The target is an HTH cro/C1-type domain-containing protein from Lachnospiraceae, possibly one domain of the full protein.

Target sequence: MFSGFLRKEREKRGISQERLCRGVCAVSALSRYENGERIPDRLLMNTLIERLGKSSDKLVTMISCQEYAYFEWKSKVKETLRKKNIALVQELILRKEARDASVNLVLQEQFYQYIQEIVNGKEGEISSLEEAIRLTNPDFTGRIAAEGLFSIQELDFCFYMHSVRWKRGQGRVPNCWKMF

Starting design, a 75-residue minibinder: MSEKIEIEVEYNGVYVTLEIEKEKDGYTVKIYARNEDDGDDEDYIEVYEIPNEDELEDFIALVKLYVRNKYPLLD

Folding the sequences together gives this model.
């Protein structure tokens, strides 16, 4: 079960519940998830597992129609952005009228801000990027520790920040999205 | 400066190499990624100009975390 796997992986790494859930859910919520008393939405589930350095792709869980719709929209946005169709990305963002309360709200907001920075962000400006990272990493100071607890979404944002600052050449979308 | 360092990160047939060259004013970091499978498009290359050692260490840590989290190794 997810609950036993999550707790075992966290304890194996000597990571406290507070550290694992920081910025994405309450400690009491994580405790309930680990005890099997409650199941997180899939976005939050993925985030917690990825912070522990494990692939969320191997998790076999049922998702709601609302969760499926969210991931379908997110996937479409990412694919459209990879193809550099900025106008369609902006349309997809506008059609997303409200946050889906069945999916972790802060992680949805972070992704939304990420896309906004890619399509509308100013060259060389990183303060709003740092604020977006802090939505789920409140202790983020701009430095990356080798043992840091980051999900793929959080790392995508960190990597984008470095591309804005130091990539030689044109374009705000890192080409390494193709490589990873 | 002519000193070059390579750092290689590998997972599941995907290799990411950081080629780091020390400059007067910082570091040039080239990222190479290739798939071990045949079939092959050219290696993918991005170049970063990083101003100092502290930022370089952060960038290396970031790349390692990204590869490991996106393509995690089995225990």
């Amino acid at each position: 079960m997810f609950s036993g796997f999550l707790r075992k992986e966290r304890e194996k790494r000597g990571i406290s519940q507070e550290r694992l859930c920081r910025g994405v859910c309450a400690v009491s919520a994580l405790s309930r998830y680990e005890n099997g008393e409650r199941i997180p939405d899939r976005l939050l589930m993925n985030t917690l597992i990825e912070r522990l350095g494990k692939s969320s792709d191997k998790l076999v869980t049922m998702i709601s129609c609302q969760e499926y719709a969210y991931f379908e929209w997110k996937s479409k946005v990412k694919e459209t952005l990879r193809k550099k169709n900025i106008a369609l990305v902006q349309e997809l963002i506008l059609r997303k009228e409200a946050r889906d309360a069945s999916v972790n709200l802060v992680l949805q907001e972070q992704f939304y801000q990420y896309i906004q920075e890619i399509v509308n962000g100013k060259e060389g400006e990183i303060s709003s990027l740092e604020e977006a990272i802090r939505l789920t990493n409140p202790d983020f100071t701009g430095r990356i520790a080798a043992e840091g607890l980051f999900s793929i979404q959080e790392l995508d944002f960190c990597f984008y920040m470095h591309s804005v600052r130091w990539k030689r050449g044109q374009g705000r979308v890192p080409n390494c999205w193709k490589m990873f | 400066m002519s000193e070059k360092i390579e750092i290689e990160v590998e997972y599941n047939g995907v290799y990411v190499t950081l080629e780091i060259e020390k400059e007067k004013d910082g570091y040039t970091v080239k990222i190479y990624a290739r798939n071990e499978d045949d079939g092959d498009d050219e290696d993918y290359i991005e170049v970063y100009e990083i101003p100092n050692e502290d930022e370089l260490e952060d960038f290396i840590a970031l790349v390692k975390l990204y590869v490991r989290n996106k393509y995690p190794l089995l225990d």

The target's site includes a helical surface bearing L155, F159 and H162, an extended stretch around W166, K167 and R168, and nearby loops. The binder meets it mainly with its fourth strand and its helix.

Nothing here was measured: all structures are computed, and each effect is judged from the predicted interface. Every round makes a substitution in the reference, the best design so far, which is initially the starting design.

## Round 1: V47T

The binder's V47, in the fourth strand, lies against the target's R168 and pairs with it through backbone hydrogen bonding. With threonine here, predicted binding is essentially unchanged. T47 has no stable contact, but the binder's E46 adds a hydrogen bond to the target's N175, which may compensate. The reference stays.

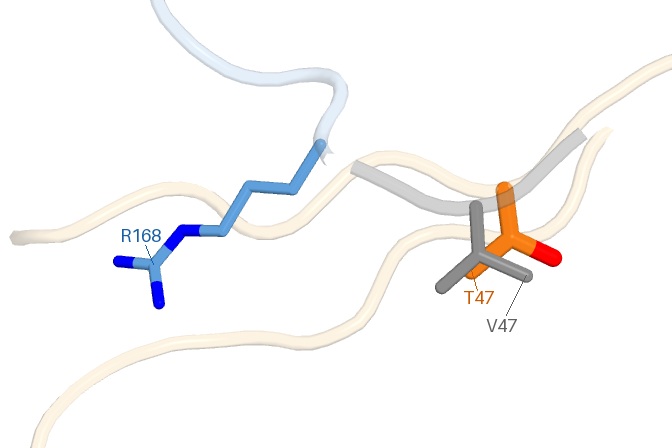
V47T beside the target's R168, with the old side chain gray, the new one orange and target residues blue. Throughout, dashed lines are the polar contacts of just the one model drawn; the text follows the consensus of the predictions, so the two can differ.

## Round 2: L73M

L73, in the binder's tail, only grazes the target's K54. The predicted effect of methionine is neutral, and it is not kept. M73 finds no lasting partner, so there was probably little to lose or gain.

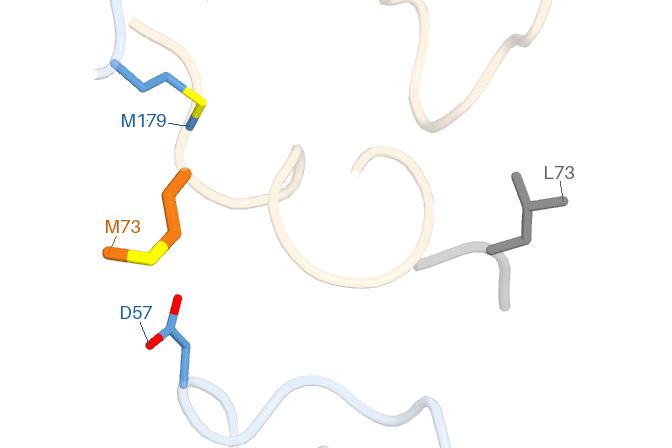
L73M with the target's D57 and M179, the old binder overlaid on the new pose.

## Round 3: Y48F

The binder's strand residue Y48 sits against the target's F159, S163, W166 and K167, and hydrogen-bonds to S163. By the model, removing its hydroxyl leaves the design about as likely to bind. F48 loses that bond and the F159 contact but keeps the others, suggesting that the ring matters more than the hydroxyl. Tyrosine stays.

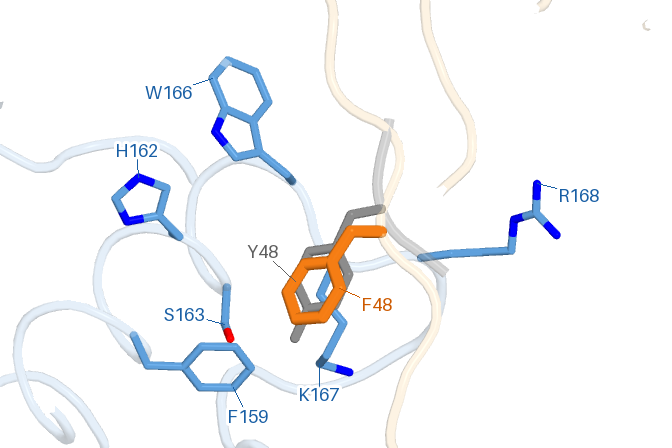
Y48F among the target's F159, H162, S163, W166, K167 and R168.

## Round 4: I50V

I50, further along the binder's strand, rests on the target's W166. Shortening it to valine makes no appreciable difference to predicted binding. V50 still reaches W166, so the missing carbon appears dispensable. The reference is unchanged.

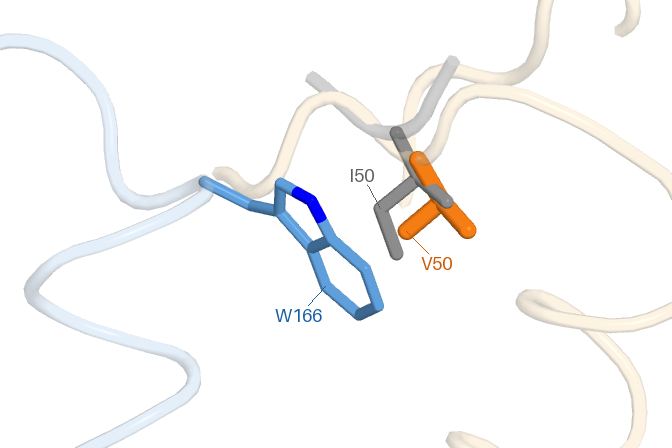
I50V next to the target's W166.

## Round 5: L74F

The binder's tail residue L74 brushes the target's K58. Phenylalanine is predicted neither to boost nor to diminish binding, and is dropped. F74 only skims the target's K54 and K58, probably burying too little of its ring to help.

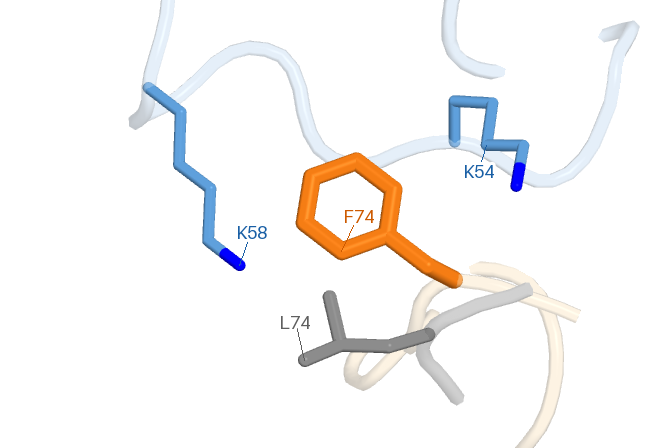
L74F near the target's K54 and K58.

## Round 6: D58E

D58, on the binder's helix, lies against the target's R143 and forms a salt bridge with it. The predicted effect of glutamate is negligible. E58 keeps the bridge and adds a hydrogen bond to the backbone of the target's I144. Either acid seems to satisfy the arginine, and aspartate remains.

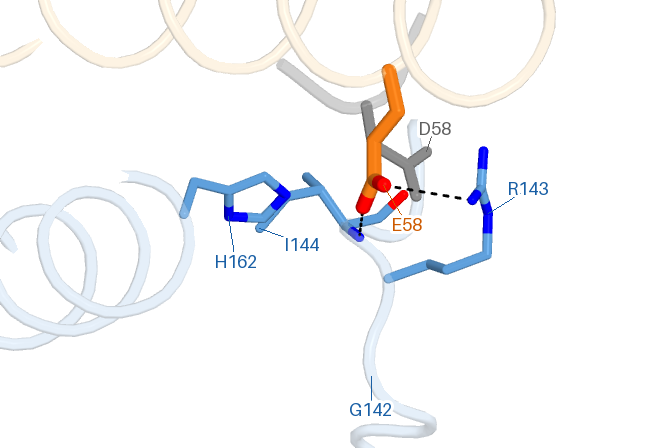
D58E with the target's G142, R143, I144 and H162.

## Round 7: E46Q

The binder's strand residue E46 forms a salt bridge with the target's K167 and hydrogen-bonds to the backbone of N175 and C176. Glutamine leaves predicted binding level with the reference and is set aside. Q46 retains only contact with K167, but the pose shifts, bringing the binder's V14, V16 and A33 against the target's C176 or W177. This new packing may offset the lost polar bonds.

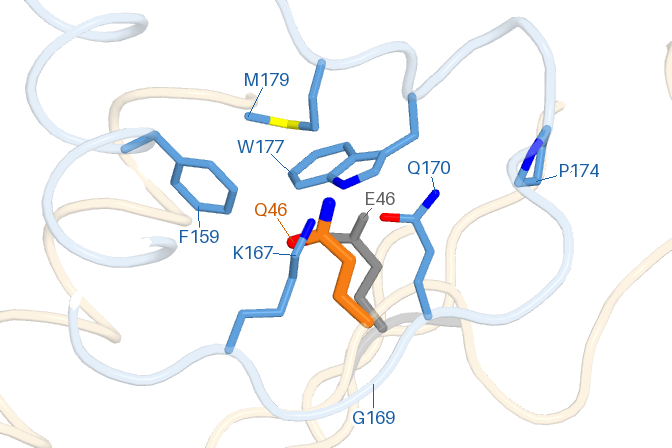
E46Q with the target's F159, K167, G169, Q170, P174, W177 and M179.

## Round 8: E49W

E49 of the binder pairs its backbone with the target's W166 and forms a salt bridge with R168. The tryptophan variant is, by the model, no more or less likely to bind. W49 gives up both interactions and leans on R168, plausibly an even trade, since aromatic rings associate well with arginine. It is not retained.

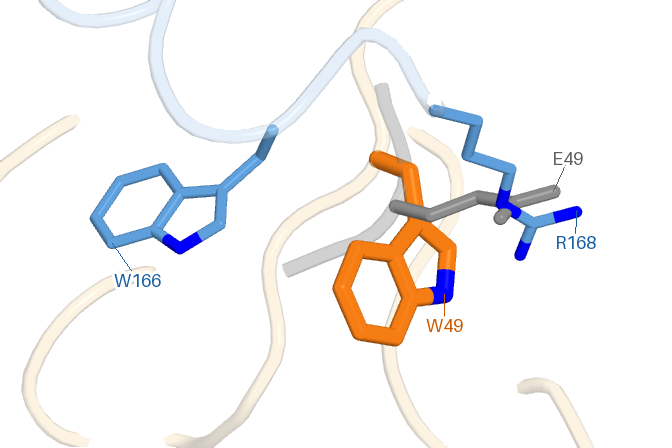
E49W beside the target's W166 and R168.

## Round 9: Y48W

The binder's Y48, which touches the target's F159, S163, W166 and K167, now becomes tryptophan. The predicted effect is strongly positive, and this design becomes the reference.

W48 contacts the target's F159, W166, K167 and R168, and the pose shifts. The binder's V47 now pairs with the target's G169, and E49 with K167, while E46 moves its salt bridge from K167 to R168. Since phenylalanine brought no gain, the larger indole probably fills this site better and supports the new strand register.

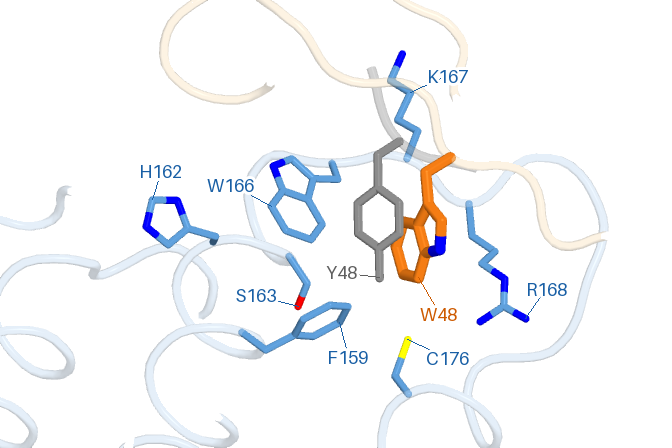
Y48W among the target's F159, H162, S163, W166, K167, R168 and C176.

## Round 10: E49Y

In the new reference, the binder's E49 rests on the target's K167 and pairs with its backbone. Predicted binding holds steady with tyrosine. Y49 makes the same contacts, consistent with a position that is undemanding about its side chain. Glutamate stays.

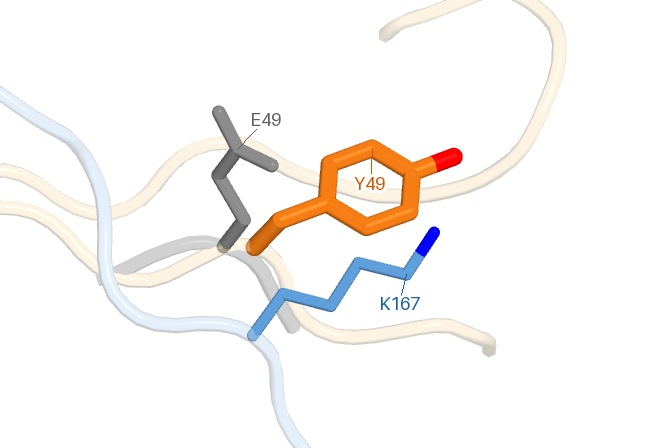
E49Y beside the target's K167.

## Round 11: I50L

The binder's I50, still against the target's W166, is replaced by its isomer leucine. This is predicted to diminish binding sharply, and is rejected. L50 touches W166, but the pose shifts, and the binder loses both the V47 pairing with the target's G169 and the E46 bridge to R168. Isoleucine and valine branch at the beta carbon and favor strands, which may explain leucine's cost, although valine was tried in the earlier pose.

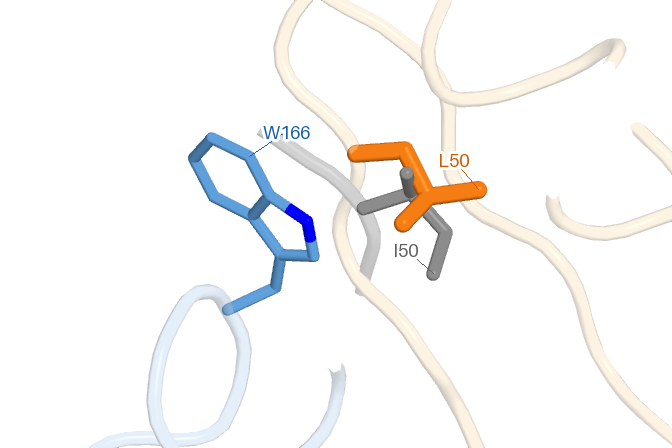
I50L next to the target's W166.

## Round 12: E46T

E46 of the binder now lies along the target's R168 in a salt bridge. With threonine, the design is much less likely to bind, by the model, so glutamate stays. T46 touches only the target's K167, and the binder's E49 loses its backbone pairing. Threonine is short and uncharged; glutamine was tolerated before the register changed, so the cause could be lost reach, lost charge in this pose, or both.

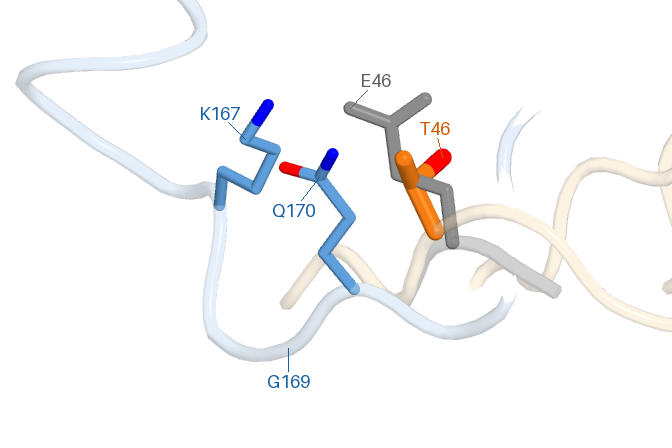
E46T with the target's K167, G169 and Q170, the old binder overlaid on the new pose.

## Round 13: L65V

L65, on the binder's helix, nestles against the target's A146, F150 and L155. The predicted effect of valine is strongly negative, and the reference stands. V65 reaches only L155, and the binder's D58 and A61 also lose packing. Valine is probably too short for this hydrophobic patch, and it suits helices less well.

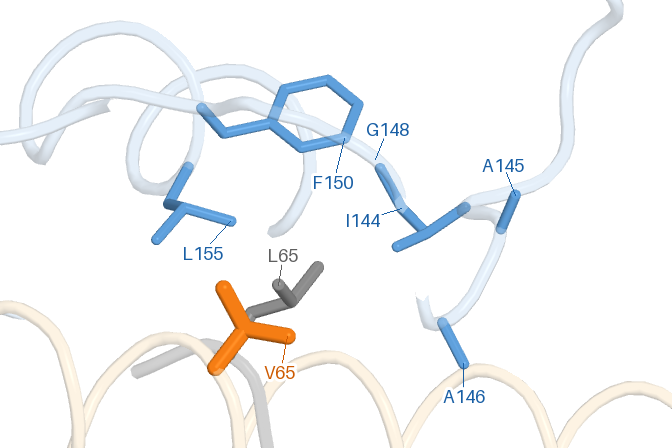
L65V with the target's I144, A145, A146, G148, F150 and L155.

## Round 14: Y66T

The binder's neighboring Y66 covers the target's L155 and F159 and hydrogen-bonds to D156 and the L155 backbone. Threonine is predicted to diminish binding greatly, and is discarded. The variant cannot be placed with confidence, so its contacts are unknown. A small polar residue presumably cannot replace the ring's broad hydrophobic surface.

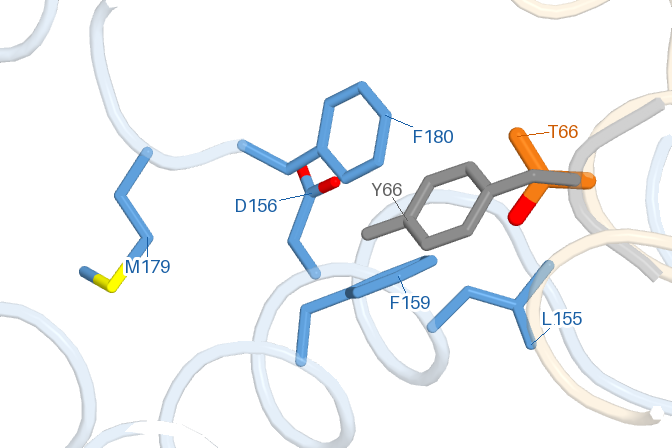
Y66T with the target's L155, D156, F159, M179 and F180.

## Round 15: Y71H

Y71, at the end of the binder's helix, has no persistent target contact in the reference. Histidine makes the design less likely to bind, by the model, and is not kept. H71 has no stable partner either, yet the pose shifts, and the binder's E46 and V47 lose their bonds to the target's R168 and G169. Local contacts do not explain why.

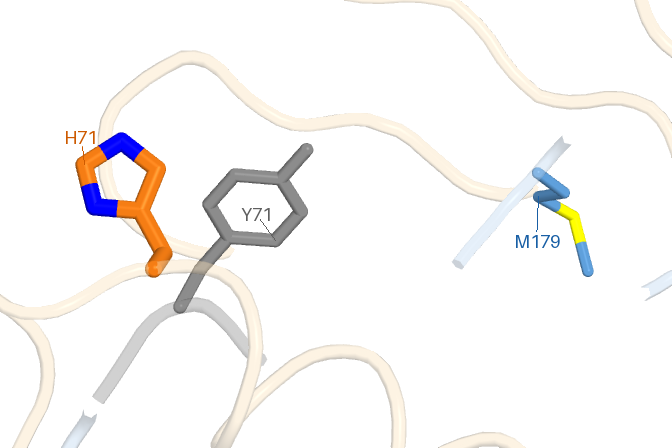
Y71H with the target's M179.

## Round 16: P72S

P72, just past the binder's helix, rests on the target's G53 and K54. Serine is predicted to boost binding, and joins W48 in the reference. In a shifted pose, S72 hydrogen-bonds to the target's K54 and pairs backbones with S55. Serine offers a hydroxyl and a backbone NH that proline lacks, which likely suits this polar loop.

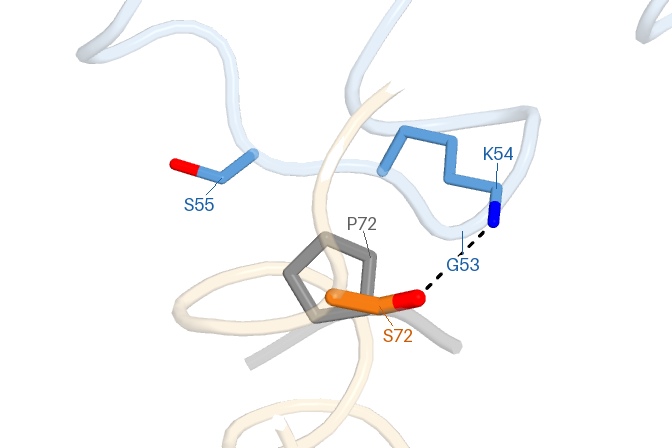
P72S beside the target's G53, K54 and S55.

## Round 17: E55G

E55, early in the binder's helix, forms a salt bridge with the target's R165 and lies against W166. The predicted effect of glycine is positive, and it is carried forward. G55 only grazes W166, while the binder's V14, V16 and Y44 gain contacts with the target's C176, W177 and G171, respectively. Removing the side chain may let the binder settle differently, though the contacts leave the cause uncertain.

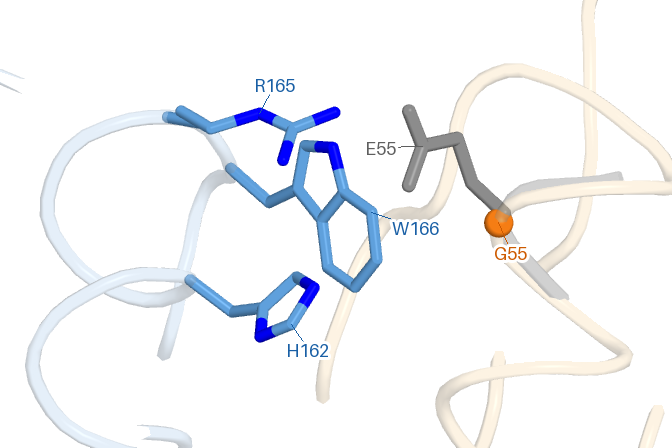
E55G with the target's H162, R165 and W166.

## What this target wants

The best design carries Y48W+P72S+E55G. It has a confidently modelled interface and is predicted to be far more likely to bind than the start.

Final sequence: MSEKIEIEVEYNGVYVTLEIEKEKDGYTVKIYARNEDDGDDEDYIEVWEIPNEDGLEDFIALVKLYVRNKYSLLD

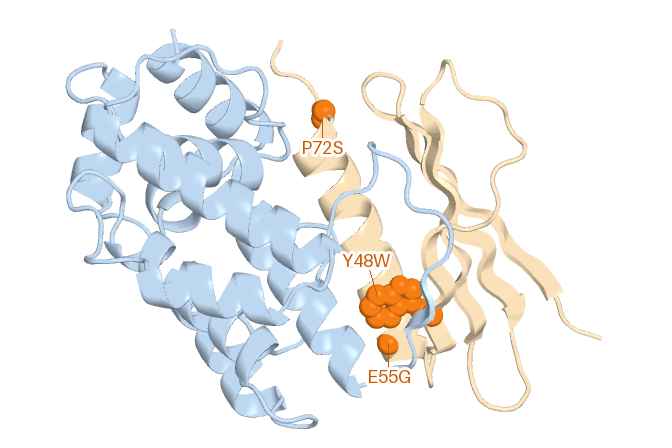
The final complex, with the target pale blue, the binder pale orange and the side chains changed from the start as orange spheres.

Along the binder's strand, the predictions favor backbone pairing with the target's K167, G169 and G171. They favor tryptophan at 48 against the target's F159, W166 and R168, glutamate at 46 reaching R168, and a beta-branched hydrophobic residue at 50 against W166. Position 49 tolerates varied side chains.

On the binder's helix, they favor leucine at 65 and tyrosine at 66 over the target's F150, L155 and F159, with an acid at 58 facing R143. Glycine is preferred to glutamate at 55, and serine to proline at 72, beside the target's K54 and S55.

The substitutions to avoid, by the model, are those that shorten binder residues 65 or 66, or introduce threonine at 46, leucine at 50 or histidine at 71.